# Designing a minibinder against LYR motif containing 4

The target was LYR motif containing 4, from Durocryptodira.

Target sequence: MAASSRAQVLRLYRALLRESQRFTAYGYRTYAIRRIRDAFRENKHLKDSEEIQTLVNKARTNLEIIHRQVTIGQLYSTQKLVIESPENRDNLII

Starting binder sequence: SEAERKLRTILAIAARIHQAADNIFEIAEGKSGEERERLEEIAEALMNLHTELAIDAIREYLSQ

Folding the sequences together gives this model.
């Protein structure tokens, strides 16, 4: 494996874990972190450059999916505050 | 406006689907084997669904 490809895999793995920690939903956060760790462990022995590139592409796609899920989850929190607020209700929670 | 109320209603539904998915992931943590895998598949489908519903509702609102 080329040094840049292995470094890229490691960088993506760390980014996946970092983004998954941002989930506020406990169940999905725990599930996502487990799946990421398992996938890294299962693939750490890959030597074929084509297989490694496939893993890199999948990791990038998964990072985009996780980021979208975090963003939408944060939107639900903001939308909930707007629904509960006429602005008088800001004092109840925030 | 009516458009804003429709958006808020749909986002509230999507948020409930999201919470249901998360609850199923928590239940799956207590299972193993095929039962865990089936529950995780269901919960992942709900995660995808709430996101699709939310995005579609936002796009419709912005198209007005």
């Amino acid at each position: 494996m080329a040094a840049s490809s292995r470094a890229q895999v490691l960088r993506l793995y760390r980014a996946l874990l970092r983004e998954s920690q941002r989930f506020t939903a406990y169940g999905y956060r725990t599930y996502a972190i487990r799946r990421i760790r398992d996938a890294f462990r299962e693939n750490k022995h890959l030597k074929d450059s084509e297989e490694i590139q496939t893993l890199v592409n999948k990791a990038r796609t998964n990072l985009e999916i996780i980021h979208r899920q975090v963003t939408i989850g944060q939107l639900y929190s903001t939308q909930k505050l707007v629904i509960e607020s006429p602005e008088n209700r800001d004092n109840l929670i925030i | 406006s009516e458009a804003e109320r429709k958006l808020r209603t749909i986002l509230a539904i999507a948020a409930r689907i999201h919470q249901a998915a998360d609850n199923i992931f928590e239940i799956a943590e207590g299972k193993s084997g095929e039962e865990r895998e089936r529950l995780e598949e269901i919960a992942e489908a709900l995660m995808n669904l709430h996101t699709e519903l939310a995005i579609d509702a936002i796009r419709e609102y912005l198209s007005q």

All structures here were computed, and each binding outcome was judged from the predicted interface rather than measured.

## The surface around target Y76 and Y28

Round 1 made the binder mutations N48K/A54L, which were predicted to be very harmful to binding. In the binder's second helix, N48 had only grazed target Q69, while A54 rested against target Y76. The variant could not be placed on the target with confidence. Leucine may have crowded a spot suited to alanine, although the two mutations were not separated. The starting binder remained the working design.

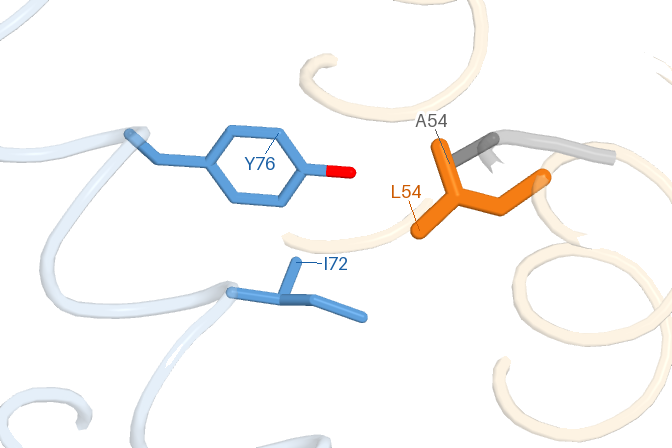
Binder mutation A54L near target I72 and Y76, with the old side chain in gray, the new one in orange and target residues in blue. Here and below, any dashes link polar atoms that lie close in one sampled model; the text counts only contacts that most of the models share.

Round 2 changed the binder by H18Y/E26R/L62K, and predicted binding improved. In the first helix, H18 had touched only target Y76, whereas tyrosine also reached target A25 and G73. Binder residue 26 lay against target Y26 before and after, and residue 62 had no stable contact in either form. The broader aromatic contact plausibly outweighed the hydrogen bonds lost to target Q69, though no mutation could be credited alone. All three entered the working design.

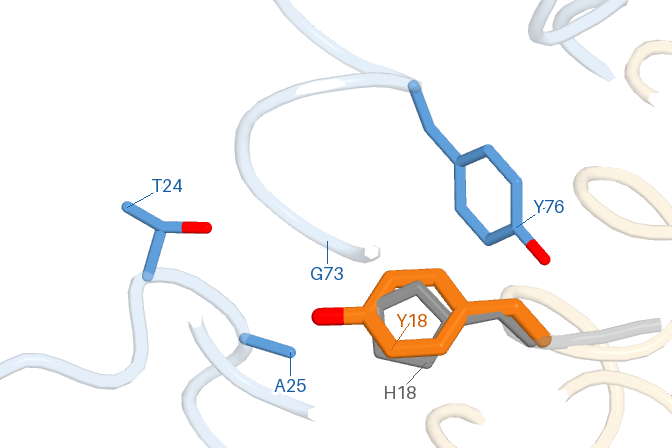
H18Y beside target A25, G73 and Y76, with the old binder laid onto the new pose.

In round 3, according to the structural model, F25L increased binding. Leucine touched the same target residues as phenylalanine had: G27, Y28 and Y31. Nearby, binder Y18 left target A25, while it and binder A21 gained contact with target Y28, which also formed a hydrogen bond with the Y18 backbone. A smaller hydrophobic side chain may have let the helix settle more snugly. F25L was carried forward.

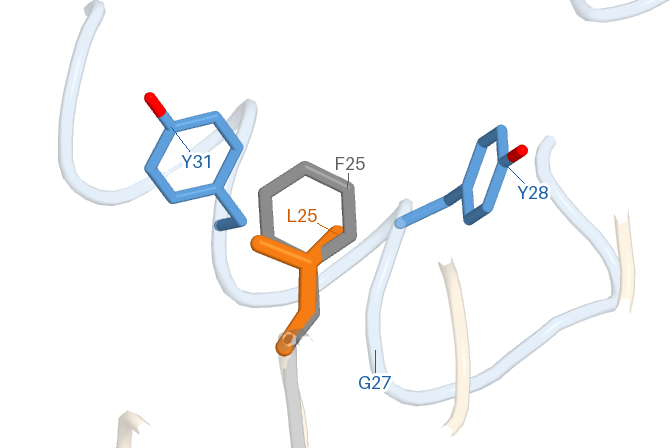
F25L beside target G27, Y28 and Y31, with the old binder laid onto the new pose.

## Target Y31, R34 and R35

In round 4, the E40Q/E44N/K62F variant lost predicted strength against the working design. In the binder's second helix, Q40 still touched target Y31 but lacked the charge for glutamate's salt bridge to target R34. Binder N44 preserved the hydrogen bond to target Y31. Binder F62 exchanged lysine's hydrogen bond to the backbone of target L92 for contact with target R89. Either lost polar interaction could have mattered, and the variant was dropped.

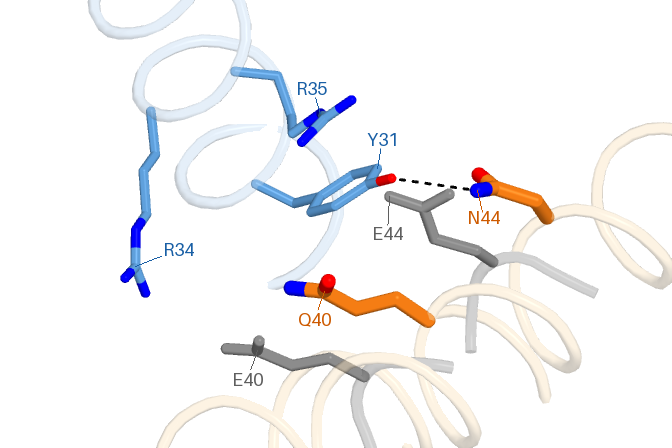
E40Q and E44N near target Y31, R34 and R35.

Round 5 tested E40R alone, and it made the binder stick less tightly in the model. Arginine kept the contact with target Y31 but put a positive charge beside target R34, where the salt bridge had been. This pointed to charge pairing as the value of binder E40, which was retained.

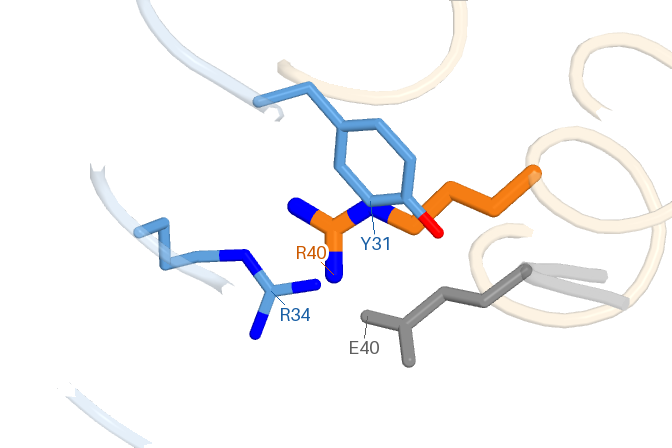
E40R beside target Y31 and R34.

As far as predicted binding went, Y18F/E40R/E44D in round 6 was strongly detrimental. Binder F18 touched target A25 and Y76 but lost target Y28 and G73. Binder R40 again faced the like charge of target R34, and the shorter D44 gave up target Y31 for a salt bridge to target R35. The loss exceeded that of E40R alone, suggesting a further cost from one or both of the other mutations. None was kept.

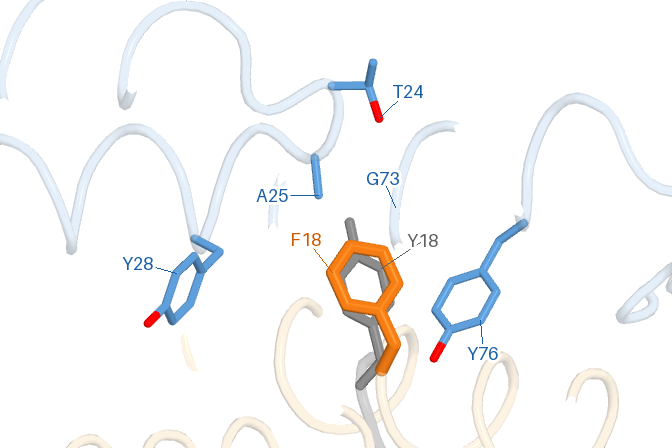
Y18F near target A25, Y28, G73 and Y76.

## Along the binder's first helix

For modelled binding, R8K/L11E/A21L in round 7 was severely harmful. Binder R8 had formed a salt bridge with target E84, L11 had leaned on target L75 and Q79, and A21 had sat against target Y28. The variant had no reliable placement. A charge at a hydrophobic contact, or extra bulk against target Y28, might have been responsible. The working design stood.

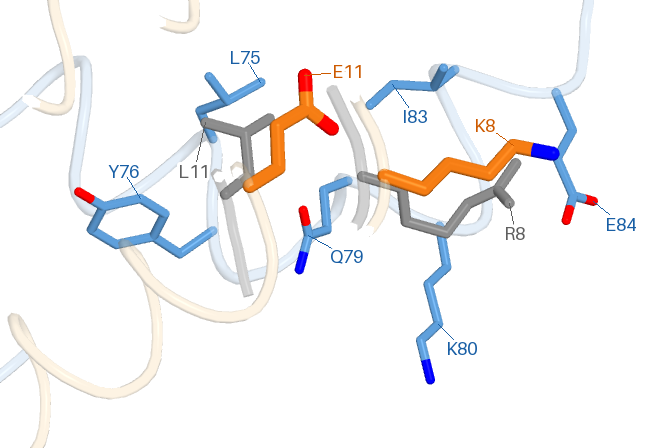
R8K and L11E near target L75, Q79 and E84, with the variant laid onto the earlier design's pose.

Round 8 changed the binder by E4R/L11M, with essentially no net effect on predicted binding. Binder E4 had brushed target I83, and arginine instead met target P86. Binder M11 kept target L75 and traded target Q79 for Y76 and I83. This edge of the interface seemed to tolerate another flexible hydrophobic residue, but the new contacts brought no advantage and the pair was not adopted.

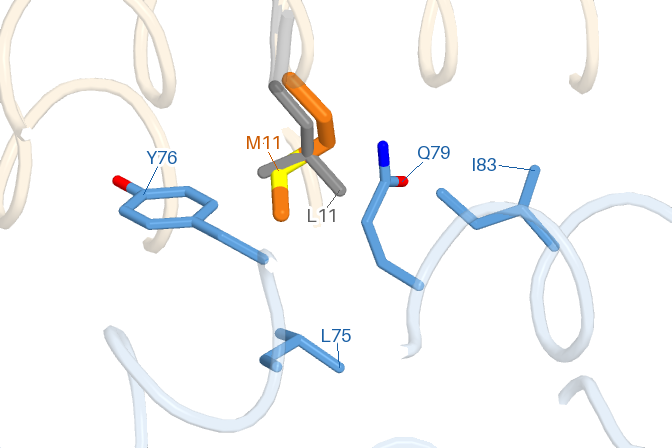
L11M among target L75, Y76, Q79 and I83.

In round 9, the model indicated that Y18Q/L25Y decreased binding. Binder Q18 retained only target Y76, losing Y28 and G73. Binder Y25 touched the same residues as leucine, but binder A21 and D22 no longer lay against target Y28. Losing one ring and restoring bulk at the other position may both have loosened the fit, despite new contacts with target Q69. The variant was set aside.

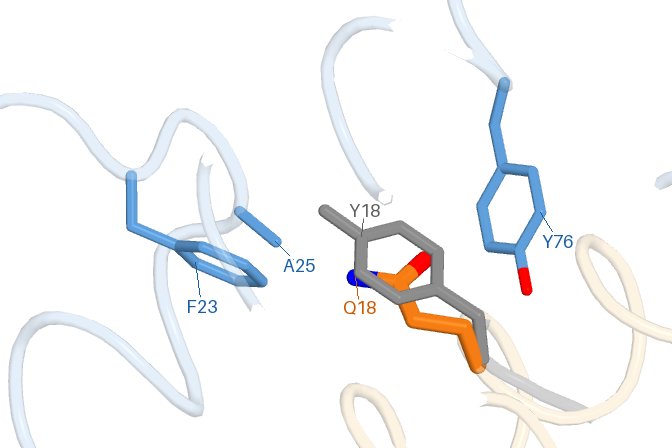
Y18Q near target F23, A25 and Y76, with the old binder laid onto the new pose.

In round 10, the A15I/L25Y variant fell far below the working design in predicted strength. Binder A15 had sat against target Y76 and L25 against target G27, Y28 and Y31, but the new complex was too uncertain to interpret. Since L25Y had still allowed a defined complex in round 9, crowding by the branched isoleucine was a reasonable suspicion. Neither mutation was kept.

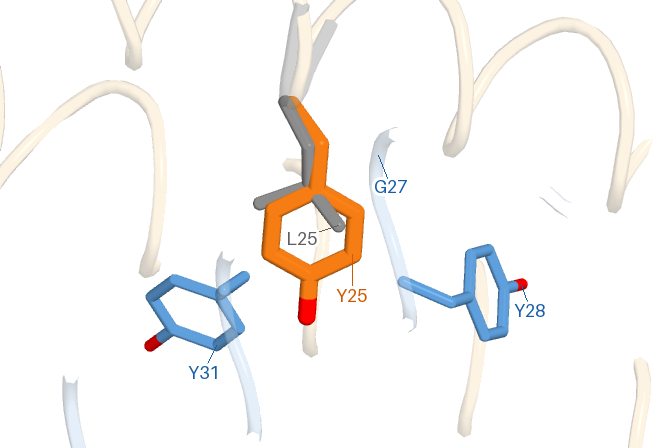
L25Y near target G27, Y28 and Y31, with the variant laid onto the earlier design's pose.

## Target R68 and I72

Round 11 introduced A20E/T51W, which made the binder stick more tightly in the model. Binder residue 20 had no lasting target contact before or after. In the second helix, T51 had touched target I72, and tryptophan covered both I72 and R68, taking over from binder I55. Binder M47 and H50 also regained hydrogen bonds to target Q69. A broad indole ring suits an isoleucine and the hydrocarbon stretch of an arginine, so T51W was the likelier contributor, though it was not tested alone. Both mutations joined the working design.

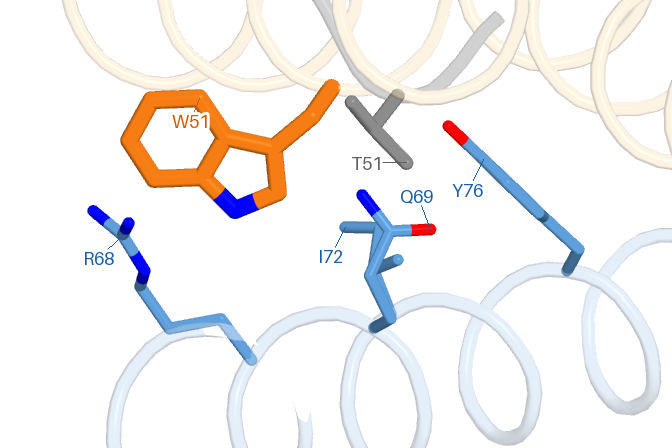
T51W beside target R68, Q69, I72 and Y76.

## The target's A25 to Y28 stretch and its neighbours

As far as predicted binding went, Y18I in round 12 was highly detrimental. Binder Y18 had spanned target A25, Y28, G73 and Y76, and with isoleucine the model found no convincing arrangement. This single mutation suggested that hydrophobicity was not enough, and that the site needed the reach and flat face of the ring. Tyrosine stayed.

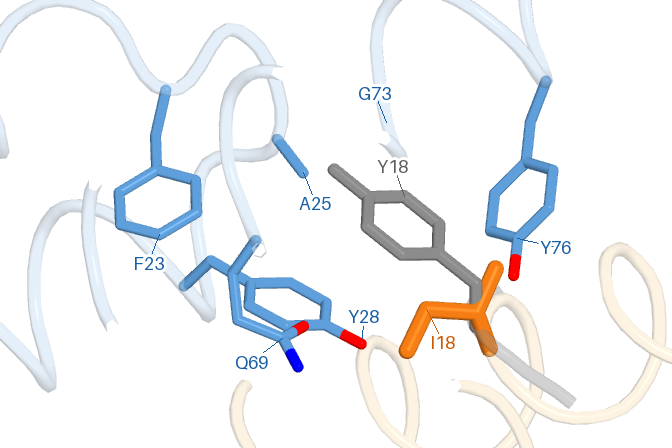
Y18I near target A25, Y28, G73 and Y76, with the variant laid onto the earlier design's pose.

In round 13, A14I/D22L did great harm to predicted binding. Binder D22 had hydrogen-bonded to the backbone of target G27 and Y28. An aspartate can accept such bonds from exposed amides at the start of a helix, whereas a leucine side chain cannot, and L22 kept only target A25. Binder I14 scarcely reached target Y76, which alanine had contacted, and the binder shifted on the target. Lost anchoring and added bulk were both plausible causes, and the pair was discarded.

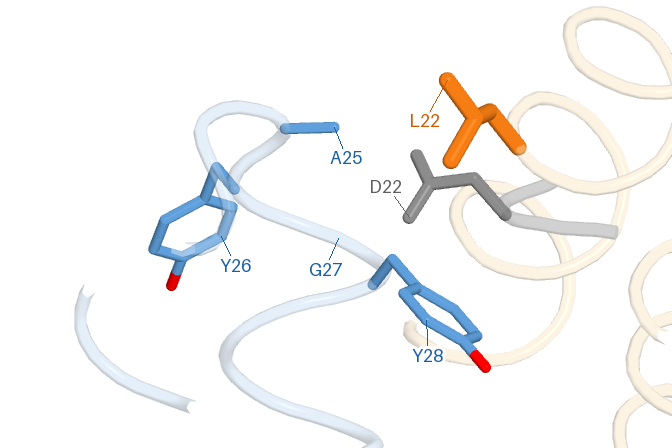
D22L beside target A25, Y26, G27 and Y28.

Round 14 changed the binder by D22W/R26M/E44S, and a large predicted impairment followed. Binder W22 touched target F23, Y28 and Y31 but made none of aspartate's backbone hydrogen bonds. Binder M26 moved from target Y26 to G27 and Y31, and S44 lost glutamate's hold on target Y31 and R35. As in round 13, nonpolar contact apparently could not replace the aspartate, although the other mutations might have contributed. The working design was unchanged.

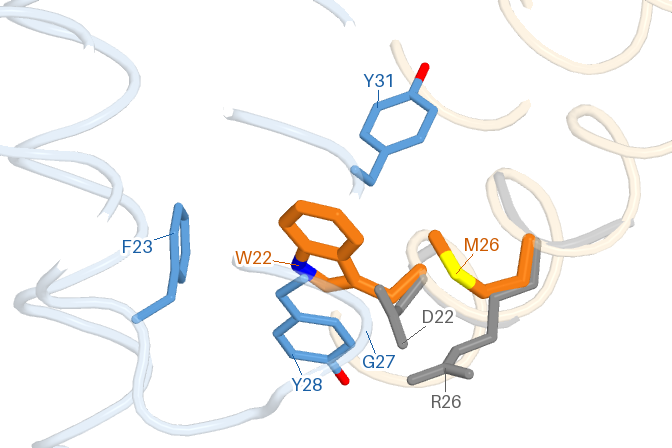
D22W and R26M near target F23, G27, Y28 and Y31, with the old binder laid onto the new pose.

## The faces of target Y76 and Y31

In round 15, according to the model, A15Y/L25N sharply decreased binding, and no trustworthy complex emerged. Tyrosine added a large ring where binder A15 had met target Y76, while asparagine put a polar amide where L25 had covered target G27 and Y31. The result echoed round 10 and fitted a shortage of room at position 15, but each round had also altered position 25. The variant was dropped.

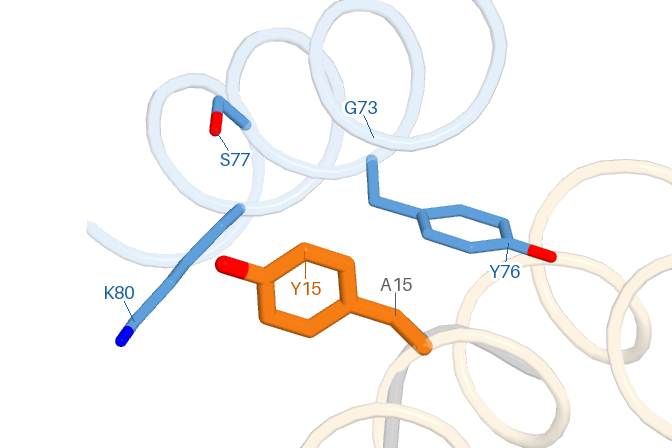
A15Y near target G73, Y76, S77 and K80, with the variant laid onto the earlier design's pose.

In round 16, the E44V variant roughly kept the predicted strength of the working design. Valine still touched target Y31 but lost glutamate's hydrogen bond to it and the salt bridge to target R35. Those polar interactions therefore seemed dispensable, perhaps because nonpolar contact compensated. With nothing gained, binder E44 remained.

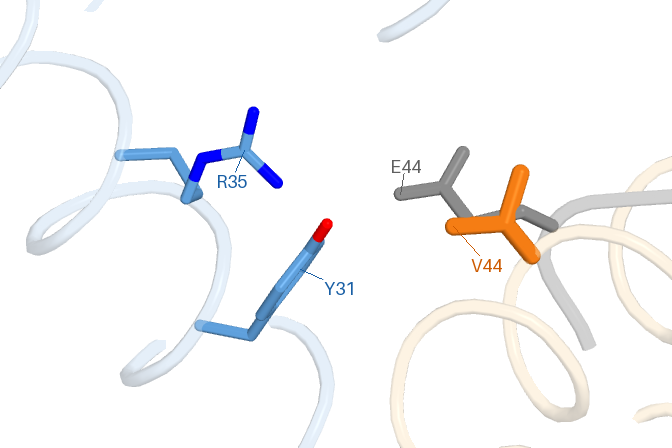
E44V beside target Y31 and R35.

Round 17 tried L11I/Y18F/R26H, which made the binder stick less tightly in the model. Binder residue 11 switched from target Q79 to Y76, and H26 stayed against target Y26. Binder F18 kept most of tyrosine's contacts but lost target A25. These modest differences did not clearly explain the decline, and the mutations were not adopted.

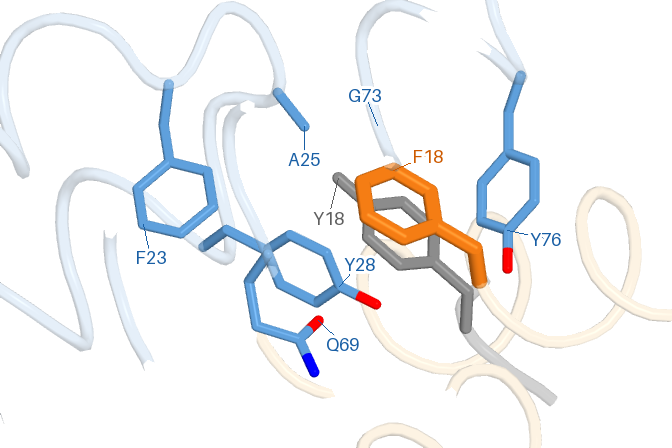
Y18F among target A25, Y28, G73 and Y76.

For predicted binding, A14L/E40W in round 18 was very detrimental. Binder L14, like isoleucine earlier, made only marginal contact with target Y76. Binder W40 spread across target Y31, R34 and R35 but forfeited the salt bridge, and the backbones of binder Y18 and M47 lost their hydrogen bonds to target Y28 and Q69. The larger side chains may have disturbed the seating of both helices, and neither was kept.

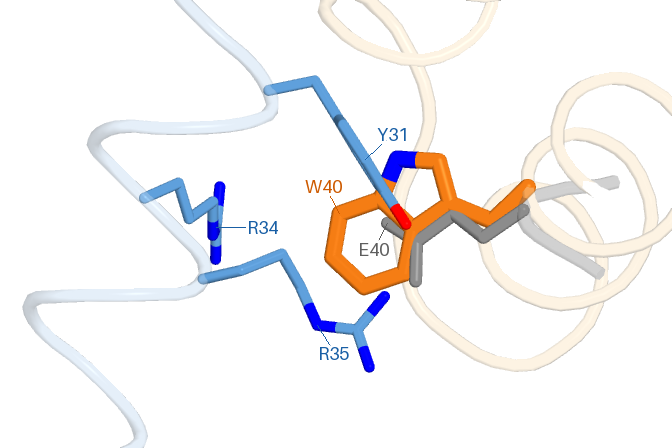
E40W beside target Y31, R34 and R35.

## The interface as a whole

The best design was the one from round 11, carrying H18Y/A20E/F25L/E26R/T51W/L62K. It was predicted to bind far better than the starting binder, with a confidently modelled interface.

Final binder sequence: SEAERKLRTILAIAARIYQEADNILRIAEGKSGEERERLEEIAEALMNLHWELAIDAIREYKSQ

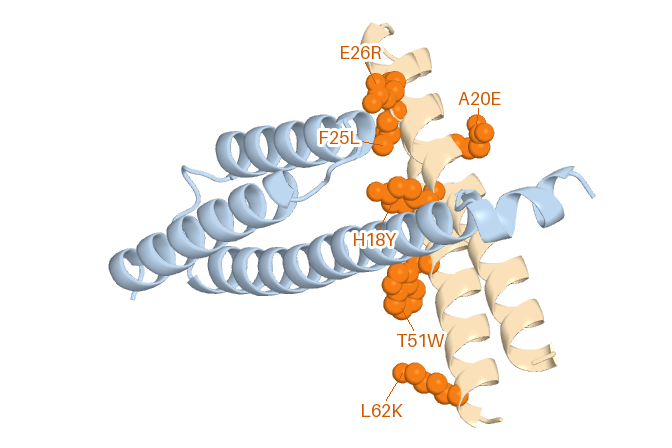
The final complex, with the target in pale blue, the binder in pale orange and the side chains that differ from the start as orange spheres.

The predictions favored a binder with tyrosine at position 18, spanning target A25, Y28, G73 and Y76, and a compact hydrophobic leucine at 25 against target G27 and Y31. They favored an acidic residue at 40 to pair with target R34. With less certainty, because these positions changed only alongside others, they favored aspartate at 22 for the backbone of target G27 and Y28, tryptophan at 51 over target R68 and I72, and alanines at 14, 15 and 54 against target Y76. Binder H50 and the M47 backbone supplied further hydrogen bonds around target Q69, but were never mutated.

Binder position 44 accepted valine, and position 11 appeared to accept methionine. The predictions argued against adding bulk at the alanines facing target Y76 or Y28, removing the ring at 18, placing a positive charge at 40, and trading the polar anchors at 22 and 40 for nonpolar surface.